# Substitutions in a minibinder against a Cuniculiplasma PUA domain-containing protein

The surface covered by the binder, on a PUA domain-containing protein from Cuniculiplasma, combined a partly hydrophobic helical patch with charged side chains and nearby loops. All structures and binding effects here were model predictions, and experiments might show otherwise.

Target sequence: MARHVLSKKDMKIFFEKLRENNLWADFFSNSNIEVEEHKGKKCYSIGGRFIAYEEDRLLPSIDLLNAIKPEISSVTVDNGAVPHILNGAKLFGKGITQIGESIRPGSLVYVKDPTGRFIAVGIATKSTEELKVSREGPAADIIMSPAKNPCTQ

Starting binder, 64 residues: GKKIIKAVNEFVARNPSEEEKKILLERLRIIRKTNEALYKKIKNILLAYYGDEGYEWIKEIESQ

In silico complex, binder last:
Amino acid sequence: MARHVLSKKDMKIFFEKLRENNLWADFFSNSNIEVEEHKGKKCYSIGGRFIAYEEDRLLPSIDLLNAIKPEISSVTVDNGAVPHILNGAKLFGKGITQIGESIRPGSLVYVKDPTGRFIAVGIATKSTEELKVSREGPAADIIMSPAKNPCTQ
Amino acid sequence: GKKIIKAVNEFVARNPSEEEKKILLERLRIIRKTNEALYKKIKNILLAYYGDEGYEWIKEIESQ
């Protein structure tokens, strides 16, 4: 069994990562954070519920995103794109109906369906400014979705 | 199984009714008994997408 509860020191570090990523919520203060680690990849959970993956950067689960509903750099996609994004397919600009502020190439971008539900996390390949000029071509690579989760493999 | 996973993603994306959810869950009970690997994949999608509701469904299925 490789899963263990974070030490007090490691929990403080994890909380700082949550704050830095705009993923903080008050319930974290009263939670025992569990981690399973393999070859530098970390899968975090609370009470067996997956909340975050970390290799180079911290990625929230879709479950966590919809529980806390953070204000973060996001795009909204049309209904036709939703099932493809849930499956982890590349996000194309033509599927985007709302462009969030402060999207930068190489940074995380969060994907919402038309109702405002988070459905995926990606790495942007275009900026907010580029998307406002043209919706042609790829806009992000999906790295986390309900069907694309490194912690359930 | 890729066809089934695609169908599950399409299912959740169209905001199914409570009756449609019941039908999915009855099929999921059967899949749990006949194809455990496929069950786990569908389970993970439902837990990620539906959160608390999904966890309640899975708790009920696995309690039997």

The binder's first helix lay against target Val82, Pro83, Leu86 and Asn87. Its third reached Asp63, Arg117 and the loop around Pro146, while its fourth met target Arg49. Each mutant was built from, and compared with, the best design so far, called the incumbent.

## N9M+L47Y

Binder Asn9, in the first helix, packed on target Leu86 and Asn87 and hydrogen-bonded to the latter. Leu47, in the third, grazed target Asp63. The predicted verdict was an equivalent binder, so neither substitution was kept.

Met9 exchanged Asn87 for Pro146 and Ala147, Tyr47 stayed peripheral, and binder Ile45 lost Ala147. Gains and losses may have cancelled.

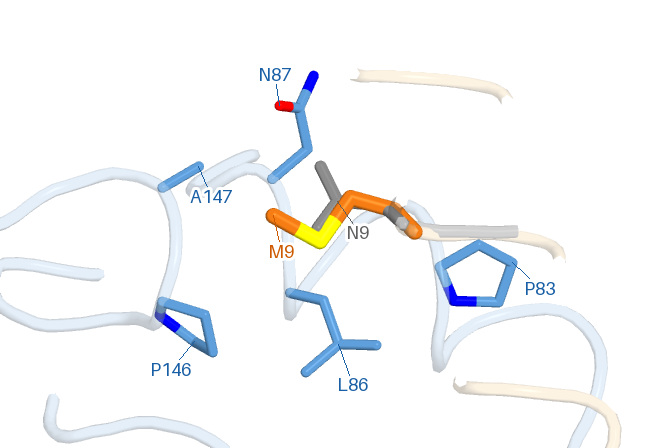
N9M near target Leu86, Asn87 and Pro146, with the old side chain gray, the new one orange and target residues blue. In every panel, a dashed line is a polar contact in that particular model; the text follows the consensus of the predictions, so the two can differ.

## N9Q

Glutamine lengthened binder Asn9 while preserving the amide that had bonded to target Asn87. As long as N9Q was included, the binder was predicted to fall far below the incumbent.

No reliable pose emerged. Since methionine had been tolerated, length alone seemed an unlikely cause; perhaps the displaced amide lacked a partner.

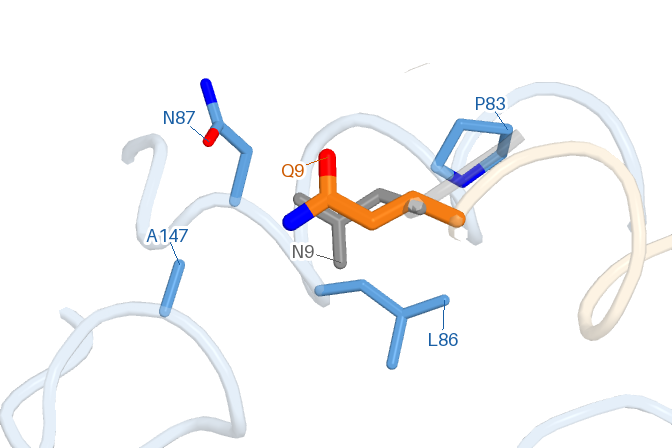
N9Q beside target Pro83, Leu86 and Asn87.

## V12I

Binder Val12, in the first helix, only brushed target Leu86. V12I was predicted to be favorable for binding, and the mutant became the incumbent.

Ile12 packed against Leu86. Its extra carbon probably closed a small gap between hydrophobic surfaces.

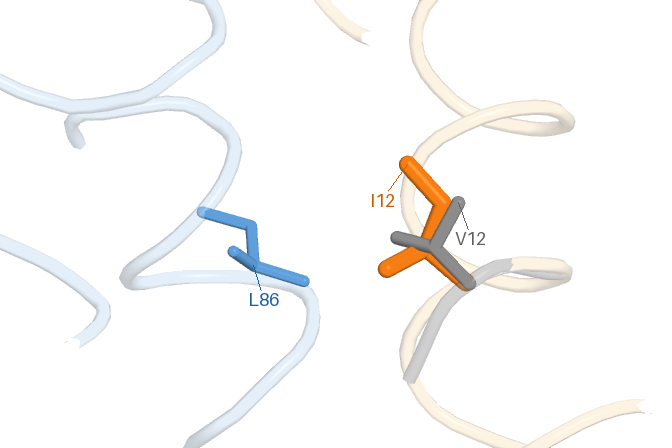
V12I next to target Leu86.

## G51S

Binder Gly51, in the loop between the third and fourth helices, hardly touched target Arg49 and Asp63. Predicted binding improved after G51S, which was carried forward.

Ser51 hydrogen-bonded to Arg49 and Asp63, including the latter's backbone, and packed on Asn66. Elsewhere, binder Asn9 moved from Asn87 to Pro83, Asn15 gained Thr115, Ala48 gained Ile62, and Asn44 loosened from Thr152. A small hydroxyl, able to donate and accept hydrogen bonds, plausibly suited this polar site.

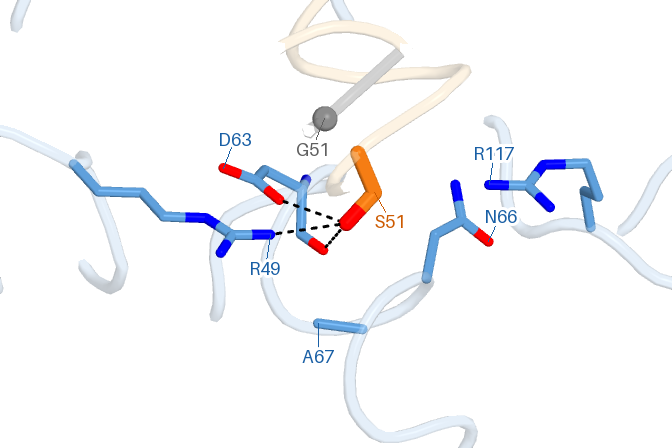
G51S among target Arg49, Asp63 and Asn66.

## S51E

Glutamate replaced binder Ser51, the hydrogen-bonding partner of target Arg49 and Asp63. Carrying S51E, the binder was expected to be much weaker than the incumbent.

It could not be placed with confidence. Although glutamate can pair with arginine, it may have crowded the site and been repelled by Asp63.

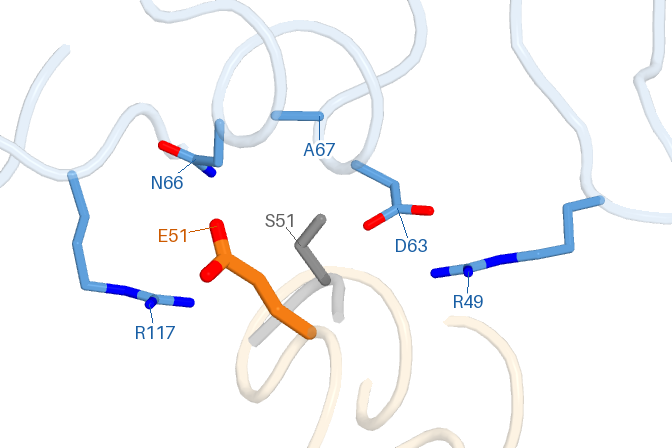
S51E with target Arg49, Asp63 and Asn66.

## Y55L

In the incumbent, Tyr55 of the fourth helix packed on target Arg49 and hydrogen-bonded to Asp63. With Y55L in place, the modelled binder appeared to underperform.

Leu55 still touched Arg49 but had no hydroxyl for Asp63, a likely reason for the decline. Binder Asn15 also lost Thr115.

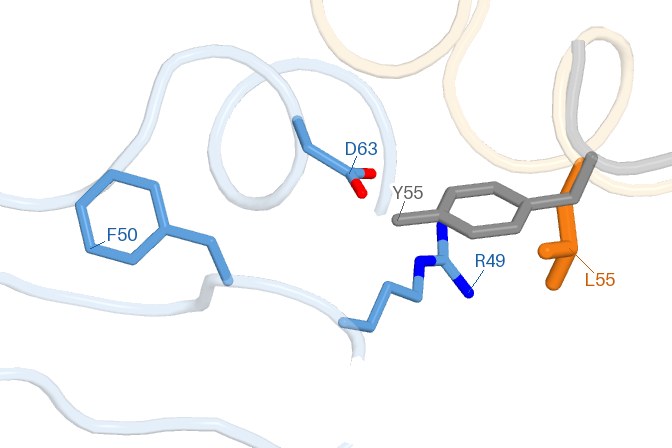
Y55L near target Arg49, Phe50 and Asp63.

## Y49I

Binder Tyr49, in the third helix, now packed on target Asp113, Arg117 and Ile119. It hydrogen-bonded to Asp113 and, through backbone bonds, to Asn66 and Arg117. The computed verdict on Y49I was an impaired binder.

Ile49 gained packing on Leu86 and Pro146 but lost Asp113 and the Arg117 bond. Binder Ile12 and Tyr50 formed new bonds to Arg117, apparently too little to replace tyrosine's reach and hydroxyl.

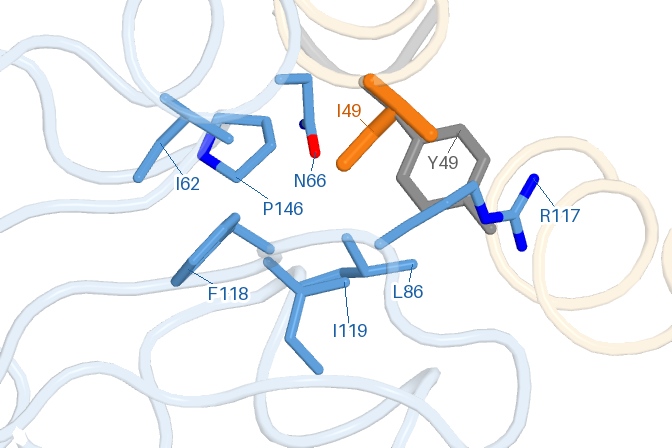
Y49I among target Asn66, Leu86, Arg117 and Ile119.

## E10I

Binder Glu10, in the first helix, rested on target Pro83. With E10I included, predicted binding tracked the incumbent closely, and glutamate stayed.

Ile10 made the same contact, suggesting that extra hydrophobicity added little here.

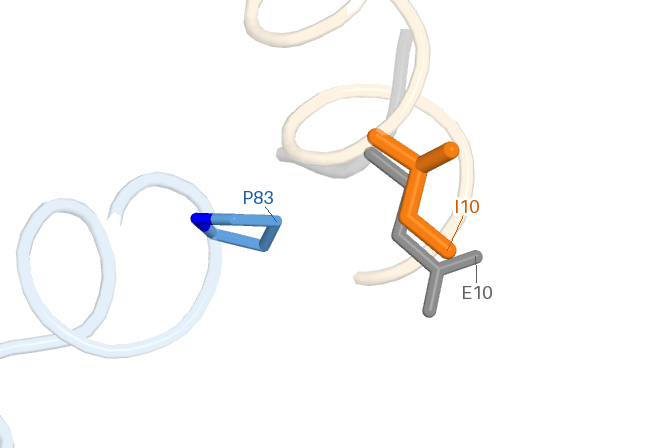
E10I against target Pro83.

## N9F+Y49M

Binder Asn9 lay on target Pro83 and Leu86, while Tyr49 linked Asn66, Asp113, Arg117 and Ile119. N9F+Y49M was predicted to be highly unfavorable for binding.

The mutant had no dependable pose. Phenylalanine may have been too bulky, and methionine lacked tyrosine's hydroxyl, but their effects could not be separated.

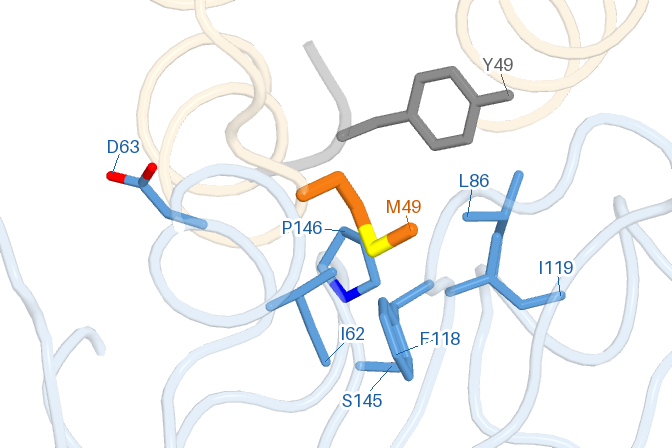
Y49M laid onto the incumbent's pose, near target Ile62, Leu86 and Ile119.

## K6F+N9L

Binder Lys6, in the first helix, made no lasting target contact, and Asn9 touched Pro83 and Leu86. Computed binding improved after K6F+N9L, making this mutant the incumbent.

Phe6 packed on Pro83 and His84, and Leu9 on Pro83, Leu86 and Asn87. Binder Ile45 gained Ala147, while Asn15 lost Thr115 and Ala48 lost a backbone bond to Asn66. Better nonpolar coverage of the target helix was a plausible cause, though this mutant alone could not apportion the credit.

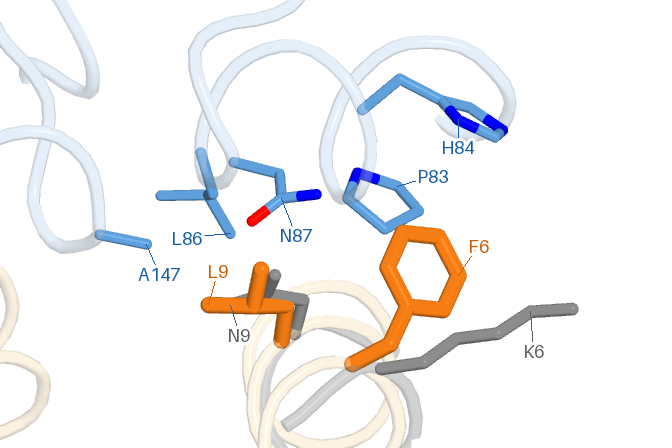
K6F+N9L along target Pro83, His84, Leu86 and Asn87.

## Y49D+Y50A

Binder Tyr49 held target Asp113 and its neighbors, whereas the adjacent Tyr50 merely skimmed Arg117. Carrying Y49D+Y50A, the binder was predicted to be far weaker.

No convincing complex formed. Aspartate may have brought unwelcome charge toward Asp113, and losing both rings may have undermined the binder's own packing; neither effect was isolated.

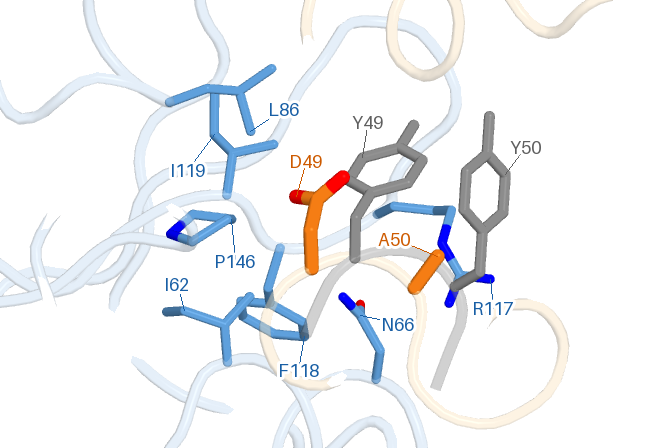
Y49D+Y50A laid onto the incumbent's pose, near target Asn66, Arg117 and Ile119.

## L9I+I12Y

Binder Leu9 and Ile12 both pressed on target Leu86, with Leu9 also covering Pro83 and Asn87. With L9I+I12Y in place, modelled binding fell far short of the incumbent's.

The pose was uncertain. Isoleucine's branching near the backbone, tyrosine's bulk, or both could have spoiled the fit.

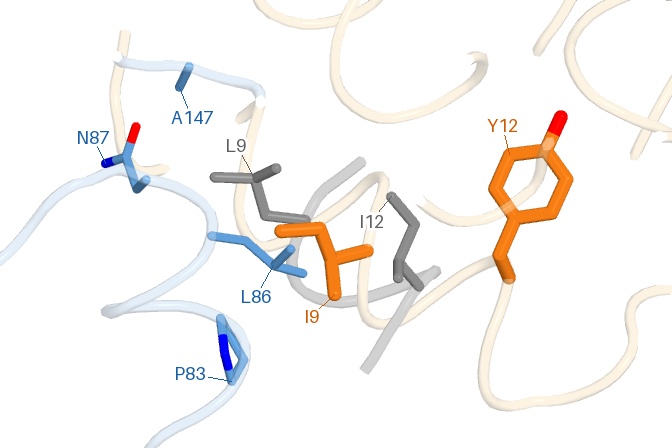
L9I+I12Y around target Pro83, Leu86 and Asn87.

## E10V+N44T

Binder Glu10 lay on target Pro83, and Asn44, in the third helix, scarcely reached Thr152. The prediction for E10V+N44T was an equivalent binder, and the incumbent stood.

Val10 kept Pro83, while Thr44 only grazed Pro146, Asn149 and Thr152. Both positions seemed to tolerate change at the interface's rim.

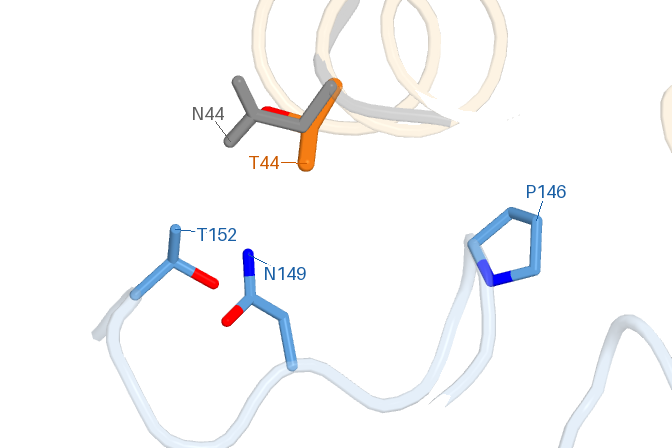
N44T near target Pro146, Asn149 and Thr152.

## L9V

Valine shortened binder Leu9, which spanned target Pro83, Leu86 and Asn87. As long as L9V was included, the binder was expected to trail the incumbent badly.

Val9 touched the same residues, so the contacts did not explain the drop. Valine's branching near the backbone, shared with isoleucine and less favorable in helices, may have mattered.

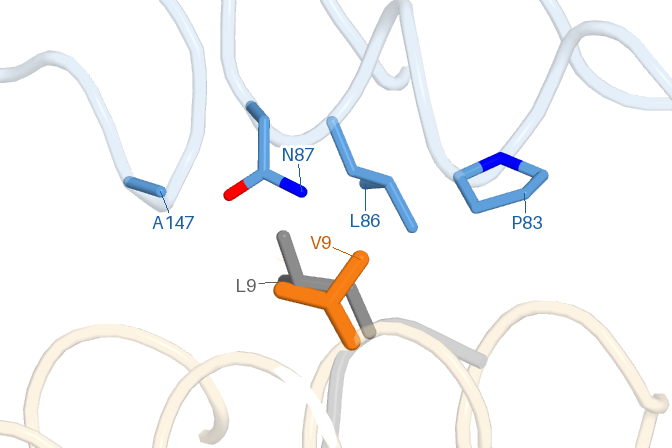
L9V facing target Pro83, Leu86 and Asn87.

## I12V+L47N

Binder Ile12 packed on target Leu86, and Leu47 sat at the fringe of Asp63. I12V+L47N was predicted to be strongly unfavorable.

Val12 again barely reached Leu86, Asn47 remained marginal, and binder Tyr49 picked up Leu86. Reversing the earlier gain at position 12 probably contributed, but asparagine might also have destabilized the third helix.

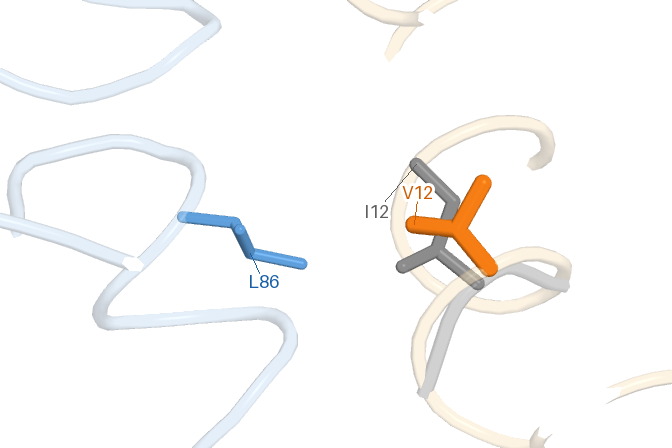
I12V beside target Leu86.

## A13I

Binder Ala13, in the first helix, nestled against target Val82 and Pro83. Predicted binding was sharply reduced after A13I.

No trustworthy pose was found. A space that suited a methyl group probably could not hold isoleucine.

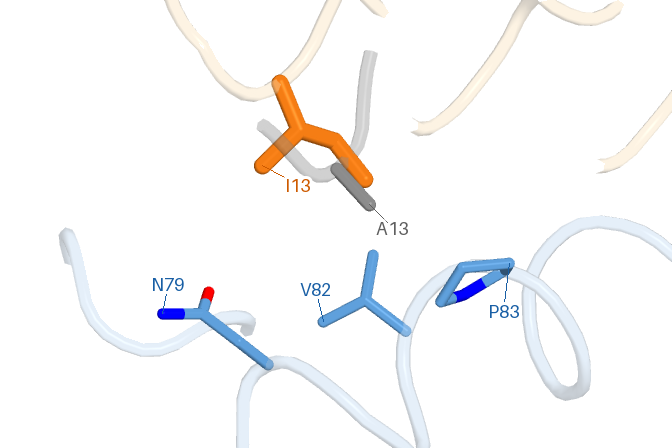
A13I by target Asn79, Val82 and Pro83.

## F6E

Binder Phe6 covered target Pro83 and His84. Carrying F6E, the binder was predicted to be about as strong as the incumbent, which was retained.

Glu6 made no persistent contact, and binder Asn15 regained Thr115. The ring thus seemed dispensable, pointing to Leu9 as the likelier source of the K6F+N9L gain.

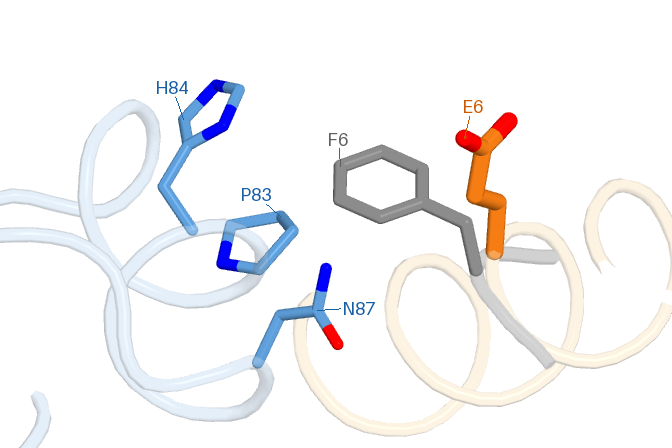
F6E near target Pro83, His84 and Asn87.

## Y49P

Proline replaced binder Tyr49, whose contacts included target Asp113 and backbone bonds involving Asn66 and Arg117. With Y49P in place, the binder appeared far weaker in the prediction.

It lacked a credible pose. Proline removed both ring and hydroxyl and, having no backbone NH, probably distorted the helix.

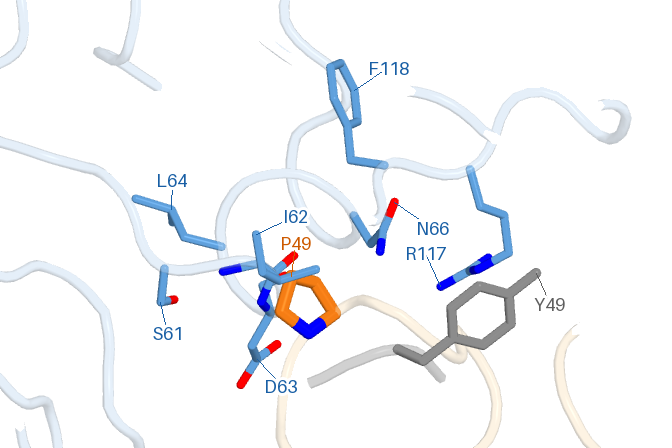
Y49P laid onto the incumbent's pose, near target Asp63, Asn66 and Arg117.

## The resulting design

The best design carried K6F+N9L+V12I+G51S. It was predicted to bind far better than the starting binder, with a confidently modelled interface.

Final sequence: GKKIIFAVLEFIARNPSEEEKKILLERLRIIRKTNEALYKKIKNILLAYYSDEGYEWIKEIESQ

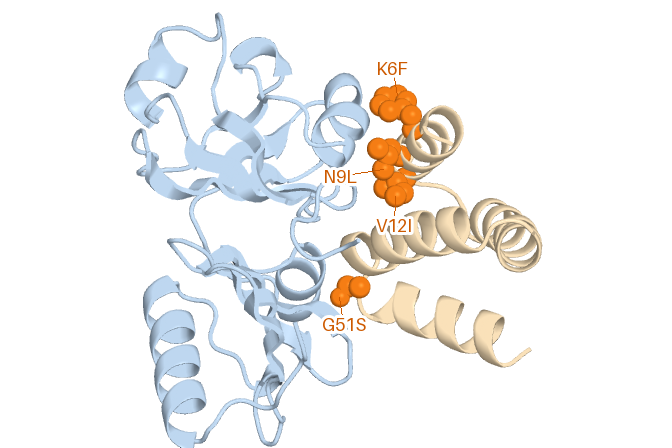
The whole final complex, with the target pale blue, the binder pale orange and side chains differing from the start as orange spheres.

## What this target wanted from a binder

Against the target helix bearing Val82, Pro83 and Leu86, the predictions favored nonpolar side chains of the right shape: leucine at binder position 9, isoleucine at 12 and a small alanine at 13. They disfavored valine or glutamine at 9 and isoleucine at 13. Positions 6, 10 and 44 tolerated the alternatives tried.

On the polar side, they favored Tyr49 bonding to target Asp113, a small Ser51 linking target Arg49 and Asp63, and Tyr55 reaching Asp63. Glutamate at 51 and leucine at 55 were choices to avoid, and every mutant that replaced Tyr49 was predicted to bind worse. Binder Asp52's salt bridge to target Arg49, Ala48's backbone bond to Asp63 and Ile45's packing on Pro146 and Ala147 completed the modelled interface, although no substitution tested them.